Interviewer: The target is a WIYLD domain-containing protein from Glycine subgenus Soja, possibly just one domain of it.

Target sequence: MHGITHMDAALDAMRPLGFRTQLILRTVNELLDELLQVYGGNQGWCFIEEAYYKLLMEALLSKQQGSAEYKVGMELTK

Starting nanobody (VHH) sequence: QLQLVETGGGLVKPGGSLRLSCVVSGFTNSFALLAWVRQAPGKELEWVSSIFIDDGTTYYEDSVKGRFTISTDNAKNTLYLQMSSLKPEDTAVYYCARLEVGRTIRIYWGQGTQVTVSS

Predicted starting complex, target first:
Amino acid sequence: MHGITHMDAALDAMRPLGFRTQLILRTVNELLDELLQVYGGNQGWCFIEEAYYKLLMEALLSKQQGSAEYKVGMELTK
Amino acid sequence: QLQLVETGGGLVKPGGSLRLSCVVSGFTNSFALLAWVRQAPGKELEWVSSIFIDDGTTYYEDSVKGRFTISTDNAKNTLYLQMSSLKPEDTAVYYCARLEVGRTIRIYWGQGTQVTVSS
Repeated sequence: MHGITHMDAALDAMRPLGFRTQLILRTVNELLDELLQVYGGNQGWCFIEEAYYKLLMEALLSKQQGSAEYKVGMELTK
Repeated sequence: QLQLVETGGGLVKPGGSLRLSCVVSGFTNSFALLAWVRQAPGKELEWVSSIFIDDGTTYYEDSVKGRFTISTDNAKNTLYLQMSSLKPEDTAVYYCARLEVGRTIRIYWGQGTQVTVSS
């Protein structure tokens, strides 16, 4: 395996925010599977990586079970 | 219930315009990625355009840039696709889709609306 993969970059971006590796991997794979239905398989990573992983972070936050403290101090704006 | 309903398709001559609408109901999450996707006869699904509903950032497939505009109307929970300078190659069933990130990650689809561009 050569170079840094898209998955490696996603792990490097998300683990410092407190998300566990296994959760990141599952969430990325779920996103890619769903994005394939819309984008034909080649563009899923573009949307995962857009705006500093906006879609991935929102998905990870939504999947945390009872772990609201891992919101990394994000604003609770209403 | 969660629904996406497309309207606005029809028959139009080359060079013409149409506006597609997709009414999105039953969703409470303020974050989602919405898309227009099309399928021409005998072809695979082709992504057309996307928009994040929270900040309005838009994306377009290269062949529609400058001709199509995606937008939302928050007050009406409606997604739009304004199509201009239509070509026969734009003939397809157009679907709206919503990528919901909640308890599960899931795409919700409308039933599609037919656009036919013909002389």

Where do they meet?

Designer: On a mostly helical site, where the target's Leu31, Leu35, Val38, Tyr39, Phe47 and Leu55 offer hydrophobic surface alongside charged residues such as Glu34, Glu50, Lys54 and Glu58. The binder uses its CDR loops and part of its framework. All structures and binding outcomes here are computed, not measured. Numbering runs sequentially along each chain, without an antibody scheme.

Interviewer: Call the best design so far the incumbent. If D55H were built, would it beat our starting incumbent?

Designer: Most likely, yes, so the swap is kept. In CDR2, Asp55 forms a salt bridge with target Lys54, whereas histidine rests against target Glu50 and hydrogen-bonds to it. Binder Phe52 also settles against target Phe47 and Glu50. These gains seem to outweigh the losses, which include binder Asp54's salt bridge and some framework packing.

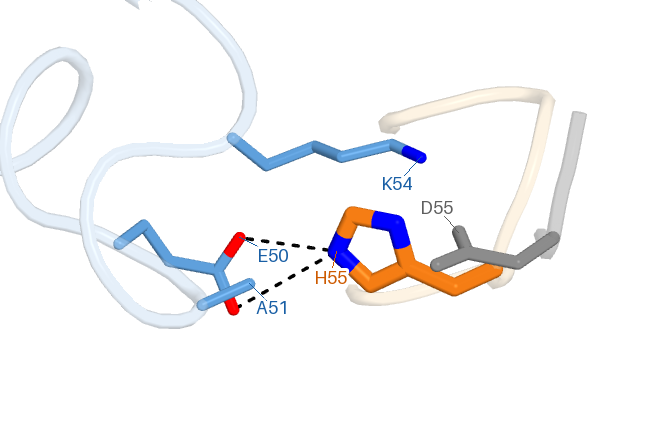
D55H, with the old side chain gray, the new one orange, and target Glu50, Ala51 and Lys54 blue. Throughout, dashed lines are the polar contacts of just the one model drawn; only those that persist from model to model count as bonds in the text.

Interviewer: Is binding worse or better with R106K?

Designer: Neither; it is predicted to be about unchanged, so arginine stays. Both side chains are positive, and at this CDR3 position either only grazes target Glu34.

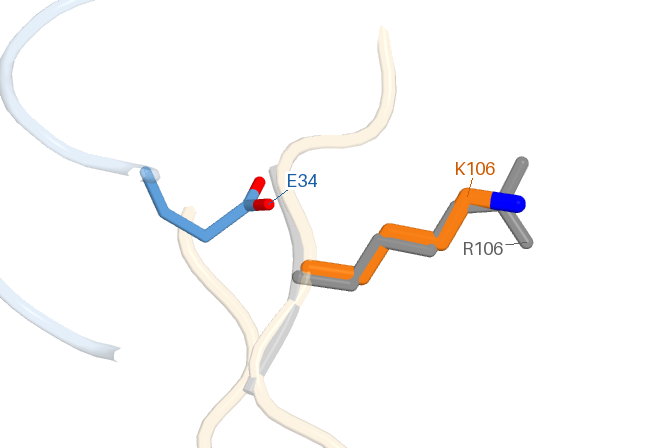
R106K beside target Glu34.

Interviewer: Gain, loss or no change from S50L?

Designer: A large predicted loss. Ser50 in CDR2 hydrogen-bonds to target Tyr39. Leucine touches target Tyr39 and Phe47 but cannot make that bond. Binder Leu33 and Leu99 also lose contact with target Phe47 and Leu35, respectively, suggesting that the added bulk disturbs the wider fit.

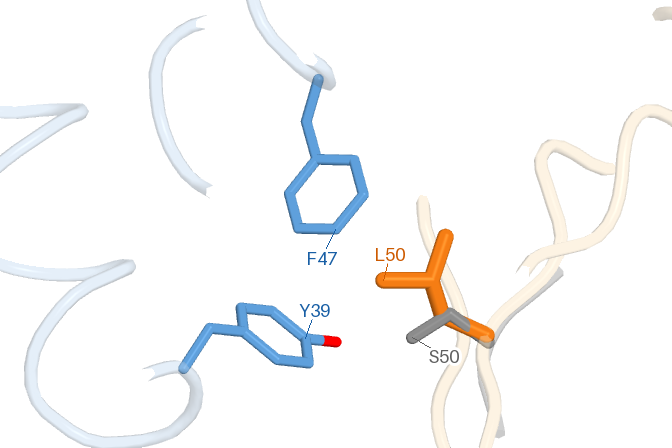
S50L with target Tyr39 and Phe47.

Interviewer: What's the likely effect of Y59D?

Designer: Likely a loss in binding. CDR2's Tyr59 lies against target Phe47, which aspartate hardly reaches. A short, charged side chain is probably a poor substitute for a ring here, even though binder His55 gains contact with target Ala51.

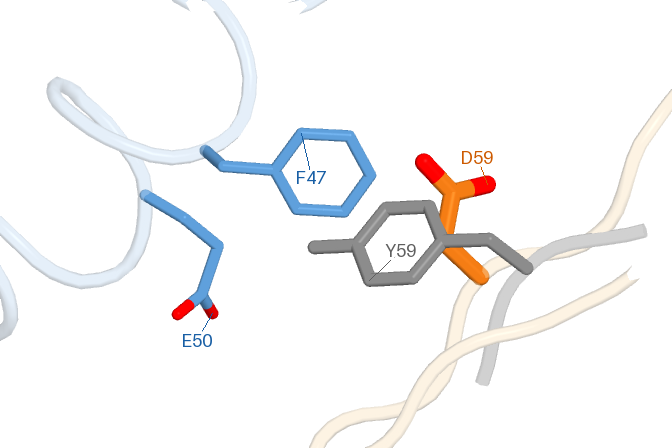
Y59D with target Phe47 and Glu50.

Interviewer: How should F52M rank against the incumbent?

Designer: Below it, by prediction. Like phenylalanine, methionine at this CDR2 position meets target Phe47 and Glu50, but binder His55 loses its hydrogen bond and packing with that glutamate. The ring may help position the histidine. Restoring binder Asp54's salt bridge to target Lys54 does not make up the difference.

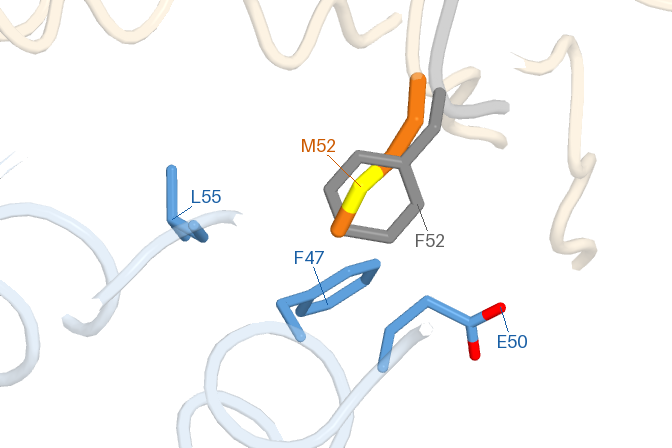
F52M with target Phe47, Glu50 and Leu55.

Interviewer: Would an I105E variant outdo the incumbent?

Designer: Probably not; it would fall short. Ile105 in CDR3 nestles against target Glu30, Leu31, Glu34 and Lys63. Glutamate gains a salt bridge to that lysine but puts negative charge near target Glu30 and stops packing against Glu34. Repulsion and reduced hydrophobic contact plausibly cost more than the bridge returns.

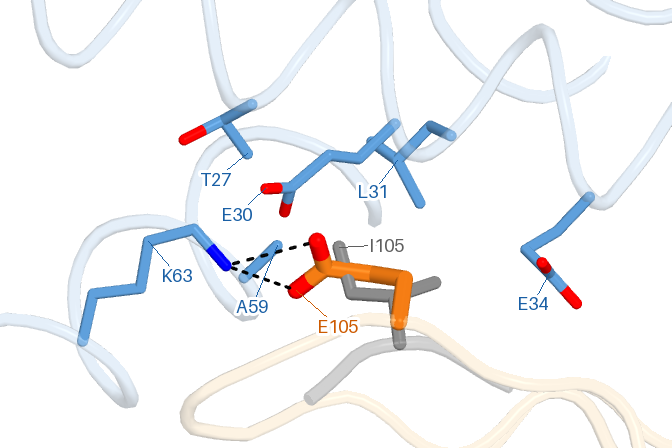
I105E among target Glu30, Leu31, Glu34 and Lys63.

Interviewer: Does binding get worse or better with D54I?

Designer: Far worse in the prediction. Asp54 in CDR2 only brushes target Lys54 in the incumbent, and the variant cannot be placed reliably on the target. The contacts therefore don't explain the drop.

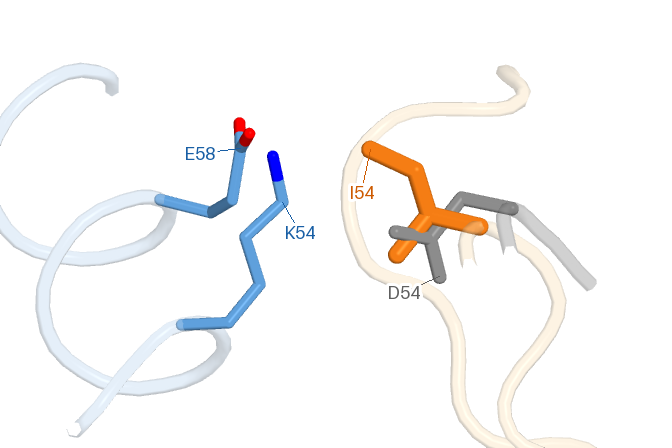
D54I overlaid on the earlier design's pose, with target Lys54 and Glu58.

Interviewer: A gain, a loss or no change from F31W?

Designer: A computed loss. Phe31 in CDR1 lies across target Lys54, Leu55 and Glu58. Tryptophan keeps those partners, but binder Val101 loses contact with target Glu58. The larger ring may crowd its surroundings without reaching anything new.

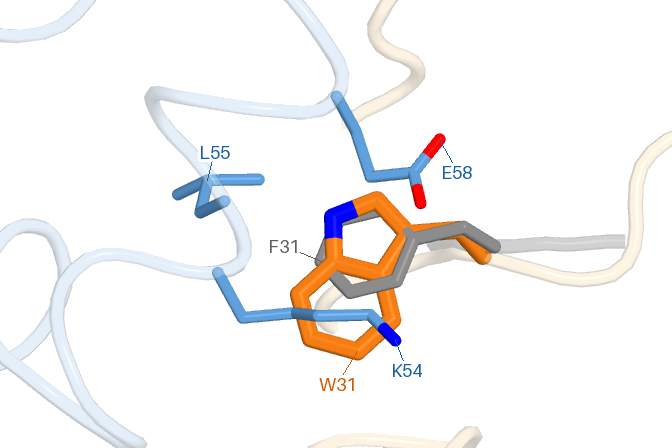
F31W with target Lys54, Leu55 and Glu58.

Interviewer: What effect should we expect from G102Y?

Designer: Likely a gain, and it joins D55H in the incumbent. Gly102 in CDR3 skims target Ser62 and Lys63, and tyrosine merely skims Ser62 and Gln65. The new contacts lie nearby: binder Arg103 makes a backbone hydrogen bond with target Ser62, and binder Ile105 reaches target Ala59. Replacing flexible glycine may steady the loop in a useful shape.

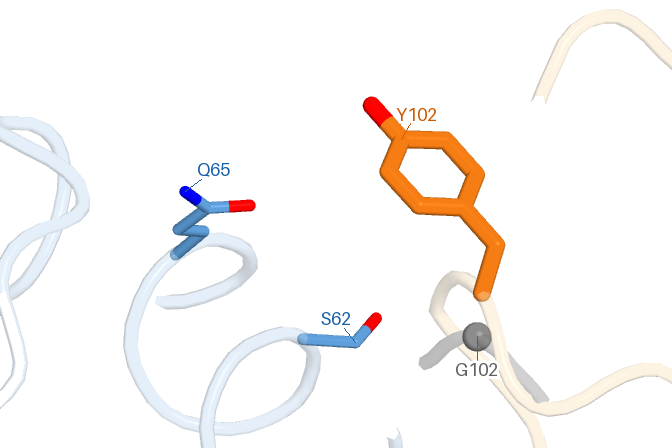
G102Y with target Ser62 and Gln65.

Interviewer: Where should F31L rank against this incumbent?

Designer: Below it in predicted binding. Leucine keeps target Leu55 and Glu58 but gives up Lys54, and binder Ile105 slips from target Ala59. Phenylalanine's flat face probably covers this patch better, including the carbon stretch of the lysine side chain.

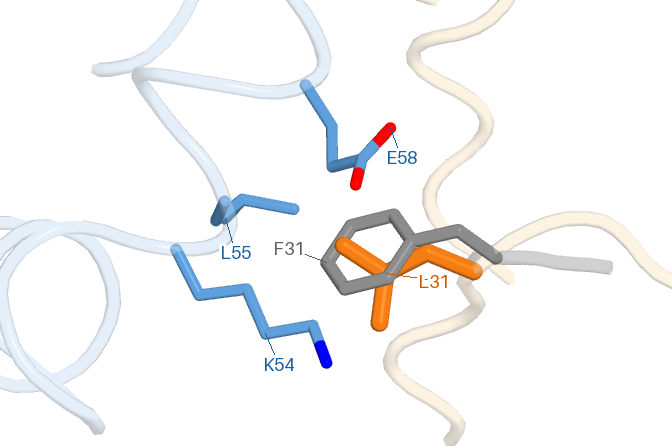
F31L with target Lys54, Leu55 and Glu58.

Interviewer: Assuming I105T were built, would it beat the incumbent?

Designer: Probably not; it is expected to bind less well. Isoleucine now contacts target Glu30, Leu31, Glu34 and Ala59, while threonine retains only Glu30 and Leu31. This swap adds no charge, so it suggests that hydrophobic bulk matters here in itself.

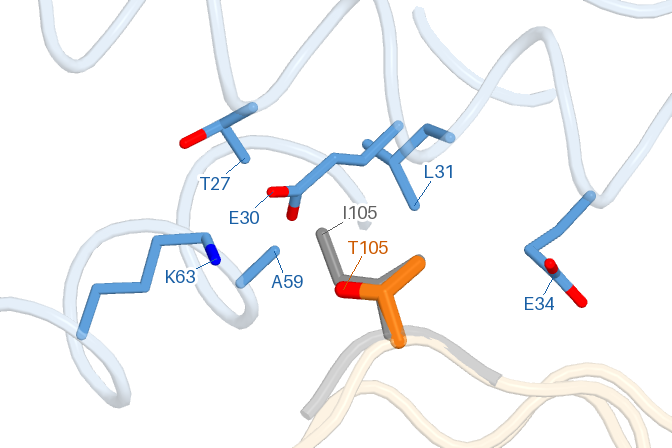
I105T among target Glu30, Leu31, Glu34 and Ala59.

Interviewer: Worse or better with R103T?

Designer: Neither, as modelled, and the incumbent stands. Threonine preserves this CDR3 position's backbone hydrogen bond with target Ser62, which apparently doesn't require arginine. Binder Tyr102 gains a hydrogen bond and packing with target Glu58, while binder Ile105 loses target Ala59, changes that may offset each other.

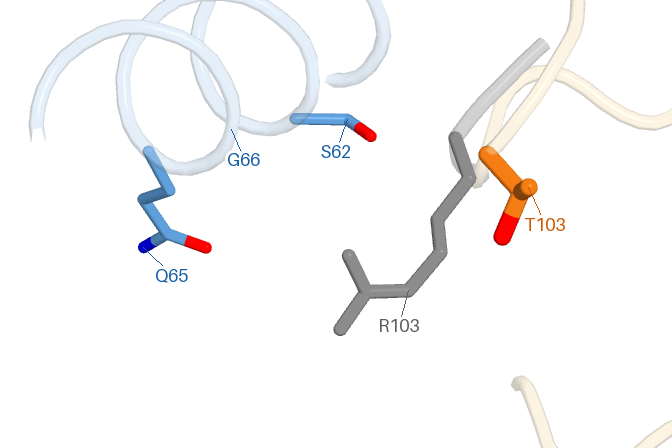
R103T with target Ser62, Gln65 and Gly66.

Interviewer: Gain, loss or no change from H55N?

Designer: A large loss is predicted. Histidine's hydrogen bond and packing with target Glu50 disappear, and asparagine finds no lasting partner. Binder Thr57 also lets go of that glutamate, and binder Phe52 leaves target Phe47. Meanwhile, binder Asp54 comes near the like-charged target Glu58. Histidine appears to organize CDR2 in a way that neither asparagine nor the original aspartate does.

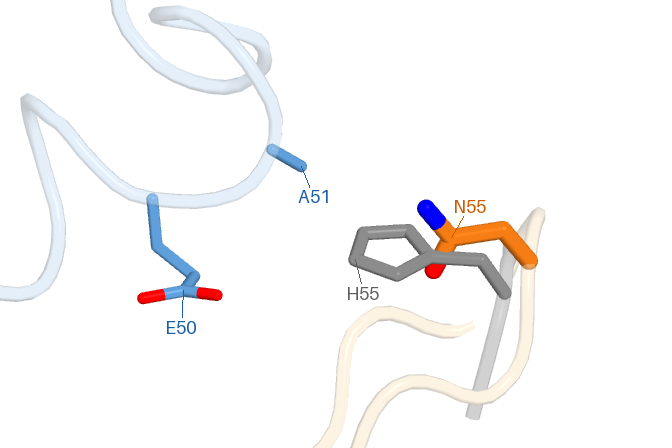
H55N with target Glu50 and Ala51.

Interviewer: What's the likely effect of F52M now that the binder carries Tyr102?

Designer: Likely a loss again. Methionine retains the ring's partners, target Phe47 and Glu50, yet binder His55 once more loses its hydrogen bond to that glutamate. Seeing this in both trials strengthens the inference that the ring supports the histidine.

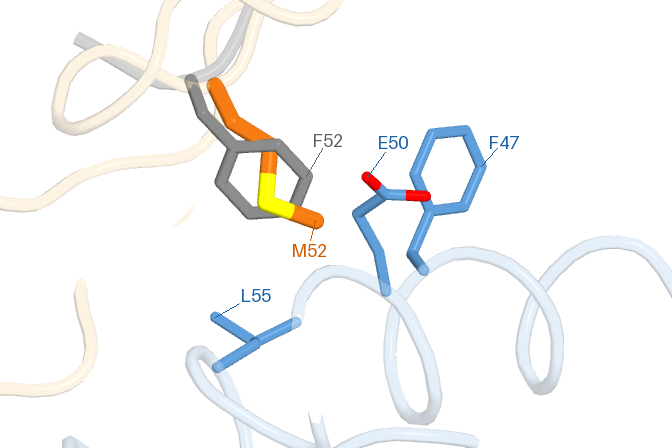
F52M beside target Phe47, Glu50 and Leu55.

Interviewer: How should F31E be ranked?

Designer: Below the incumbent, the prediction says. Glutamate still touches target Lys54 and Glu58, but forms no salt bridge with the lysine. Both it and binder Leu99 lose target Leu55. Although binder Val101 picks up that leucine, the patch seems better served by phenylalanine than by a charge.

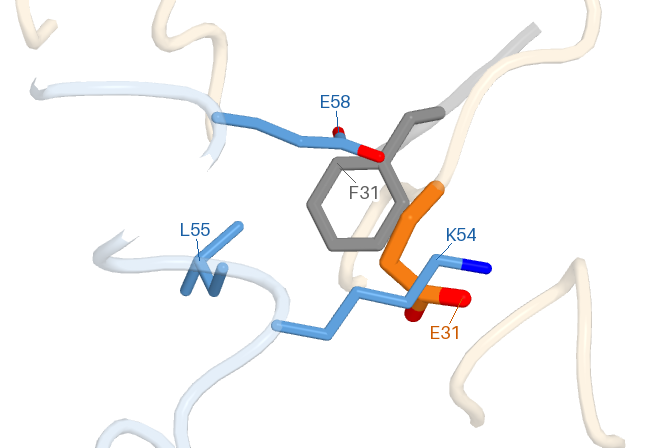
F31E with target Lys54, Leu55 and Glu58.

Interviewer: If L99P were made, would it beat the incumbent?

Designer: Probably not; it is predicted to fall far short. Leu99 in CDR3 sits against target Leu35 and Leu55, a natural hydrophobic match. The proline variant has no dependable bound arrangement, so its contacts are unknown. Proline could remove that packing and distort the loop's backbone, but this is conjecture.

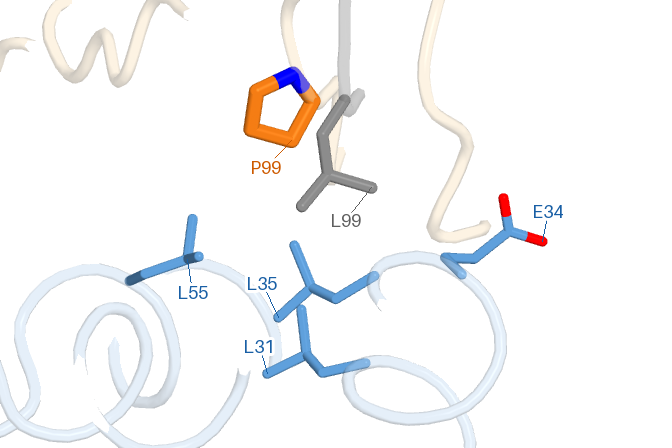
L99P with target Leu31, Glu34, Leu35 and Leu55.

Interviewer: Is binding worse or better with I107F?

Designer: Better, by prediction, and the swap is carried forward. At this CDR3 position, phenylalanine keeps isoleucine's backbone hydrogen bond with target Glu34 and its packing against Glu34 and Val38, while also reaching target Leu35. Fuller coverage of the helix's hydrophobic face probably outweighs binder Ile105's lost contact with target Ala59.

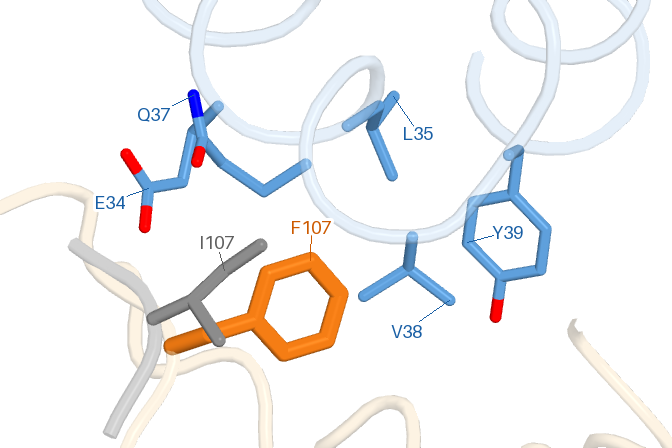
I107F with target Glu34, Leu35, Val38 and Tyr39.

Interviewer: Gain, loss or no change from F107T?

Designer: A modelled loss. Threonine keeps the backbone bond and the contact with target Val38, and adds a hydrogen bond to target Glu34. However, packing against target Glu34 and Leu35 goes, as does binder Ser50's bond to target Tyr39. The added polar interaction seems unable to replace the ring's coverage.

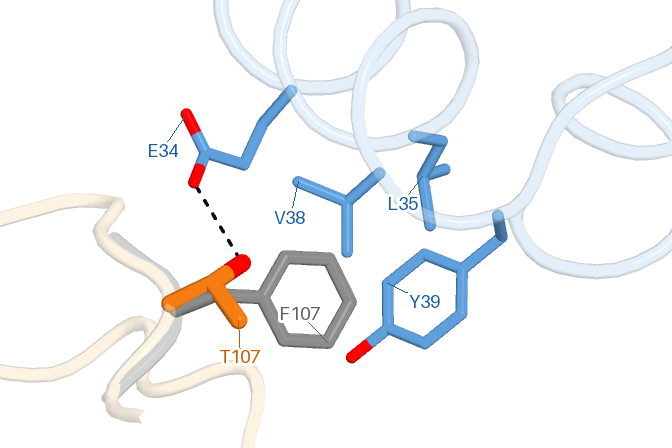
F107T with target Glu34, Leu35, Val38 and Tyr39.

Interviewer: What is A35Q likely to do?

Designer: Likely nothing much to binding, so alanine stays. Ala35 in CDR1 scarcely reaches target Val38 and Tyr39. Glutamine presses against that tyrosine and hydrogen-bonds to it, but binder Leu33 and Ser50 stop packing there. It looks like a redistribution of contacts with no net benefit.

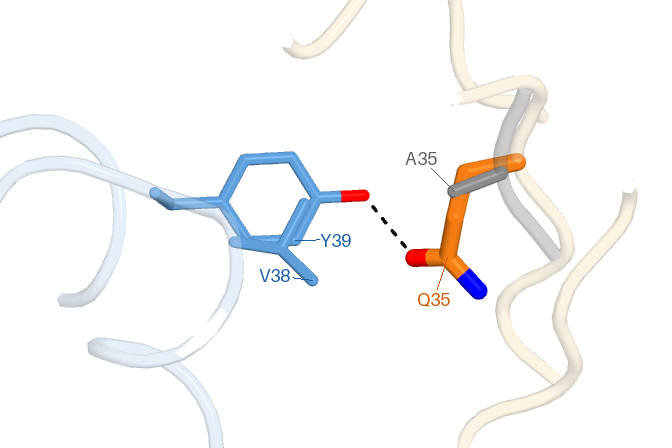
A35Q with target Val38 and Tyr39.

Interviewer: Which design comes out best overall?

Designer: The D55H/G102Y/I107F variant, which is predicted to bind far better than the start and has a confidently modelled interface.

Its sequence: QLQLVETGGGLVKPGGSLRLSCVVSGFTNSFALLAWVRQAPGKELEWVSSIFIDHGTTYYEDSVKGRFTISTDNAKNTLYLQMSSLKPEDTAVYYCARLEVYRTIRFYWGQGTQVTVSS

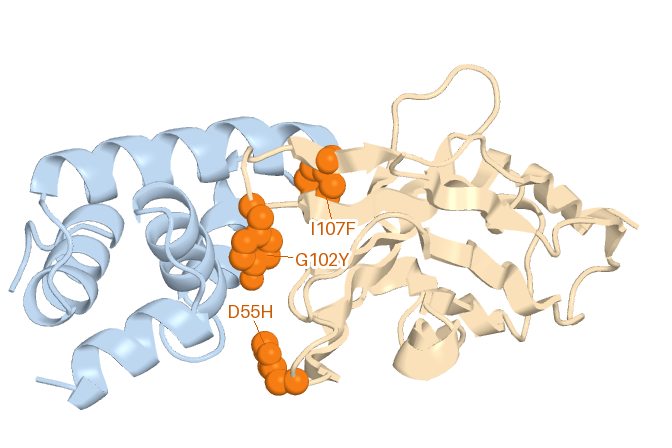
The whole final complex, target pale blue and binder pale orange, with the D55H/G102Y/I107F side chains as orange spheres.

Interviewer: So what does this target want from a binder?

Designer: The predictions favor well-fitted hydrophobic side chains over its helices. In CDR3, that means Leu99 against target Leu35 and Leu55, Ile105 against target Leu31, and Phe107 across target Glu34, Leu35 and Val38. Tyrosine is preferred to glycine at binder position 102, perhaps for loop shape. In CDR1, Phe31 suits the patch around target Leu55 better than the larger, smaller or charged alternatives tried. Binder Leu33, Trp47 and Trp109 cover the region around target Val38 and Tyr39, though no swap tests them.

In CDR2, they favor the aromatic Phe52 and Tyr59 against target Phe47, and hydrogen bonds from the binder's His55, Thr57 and Tyr59 to target Glu50. They also favor a small, polar Ser50 on the binder facing target Tyr39, and keeping binder Asp54 despite its light contact.

Binder positions 35, 103 and 106 tolerate the swaps tried. What the predictions disfavor is proline at binder position 99, leucine at 50, isoleucine at 54, asparagine at 55, and trading hydrophobic coverage for a polar or acidic side chain, even when that brings a new hydrogen bond or salt bridge.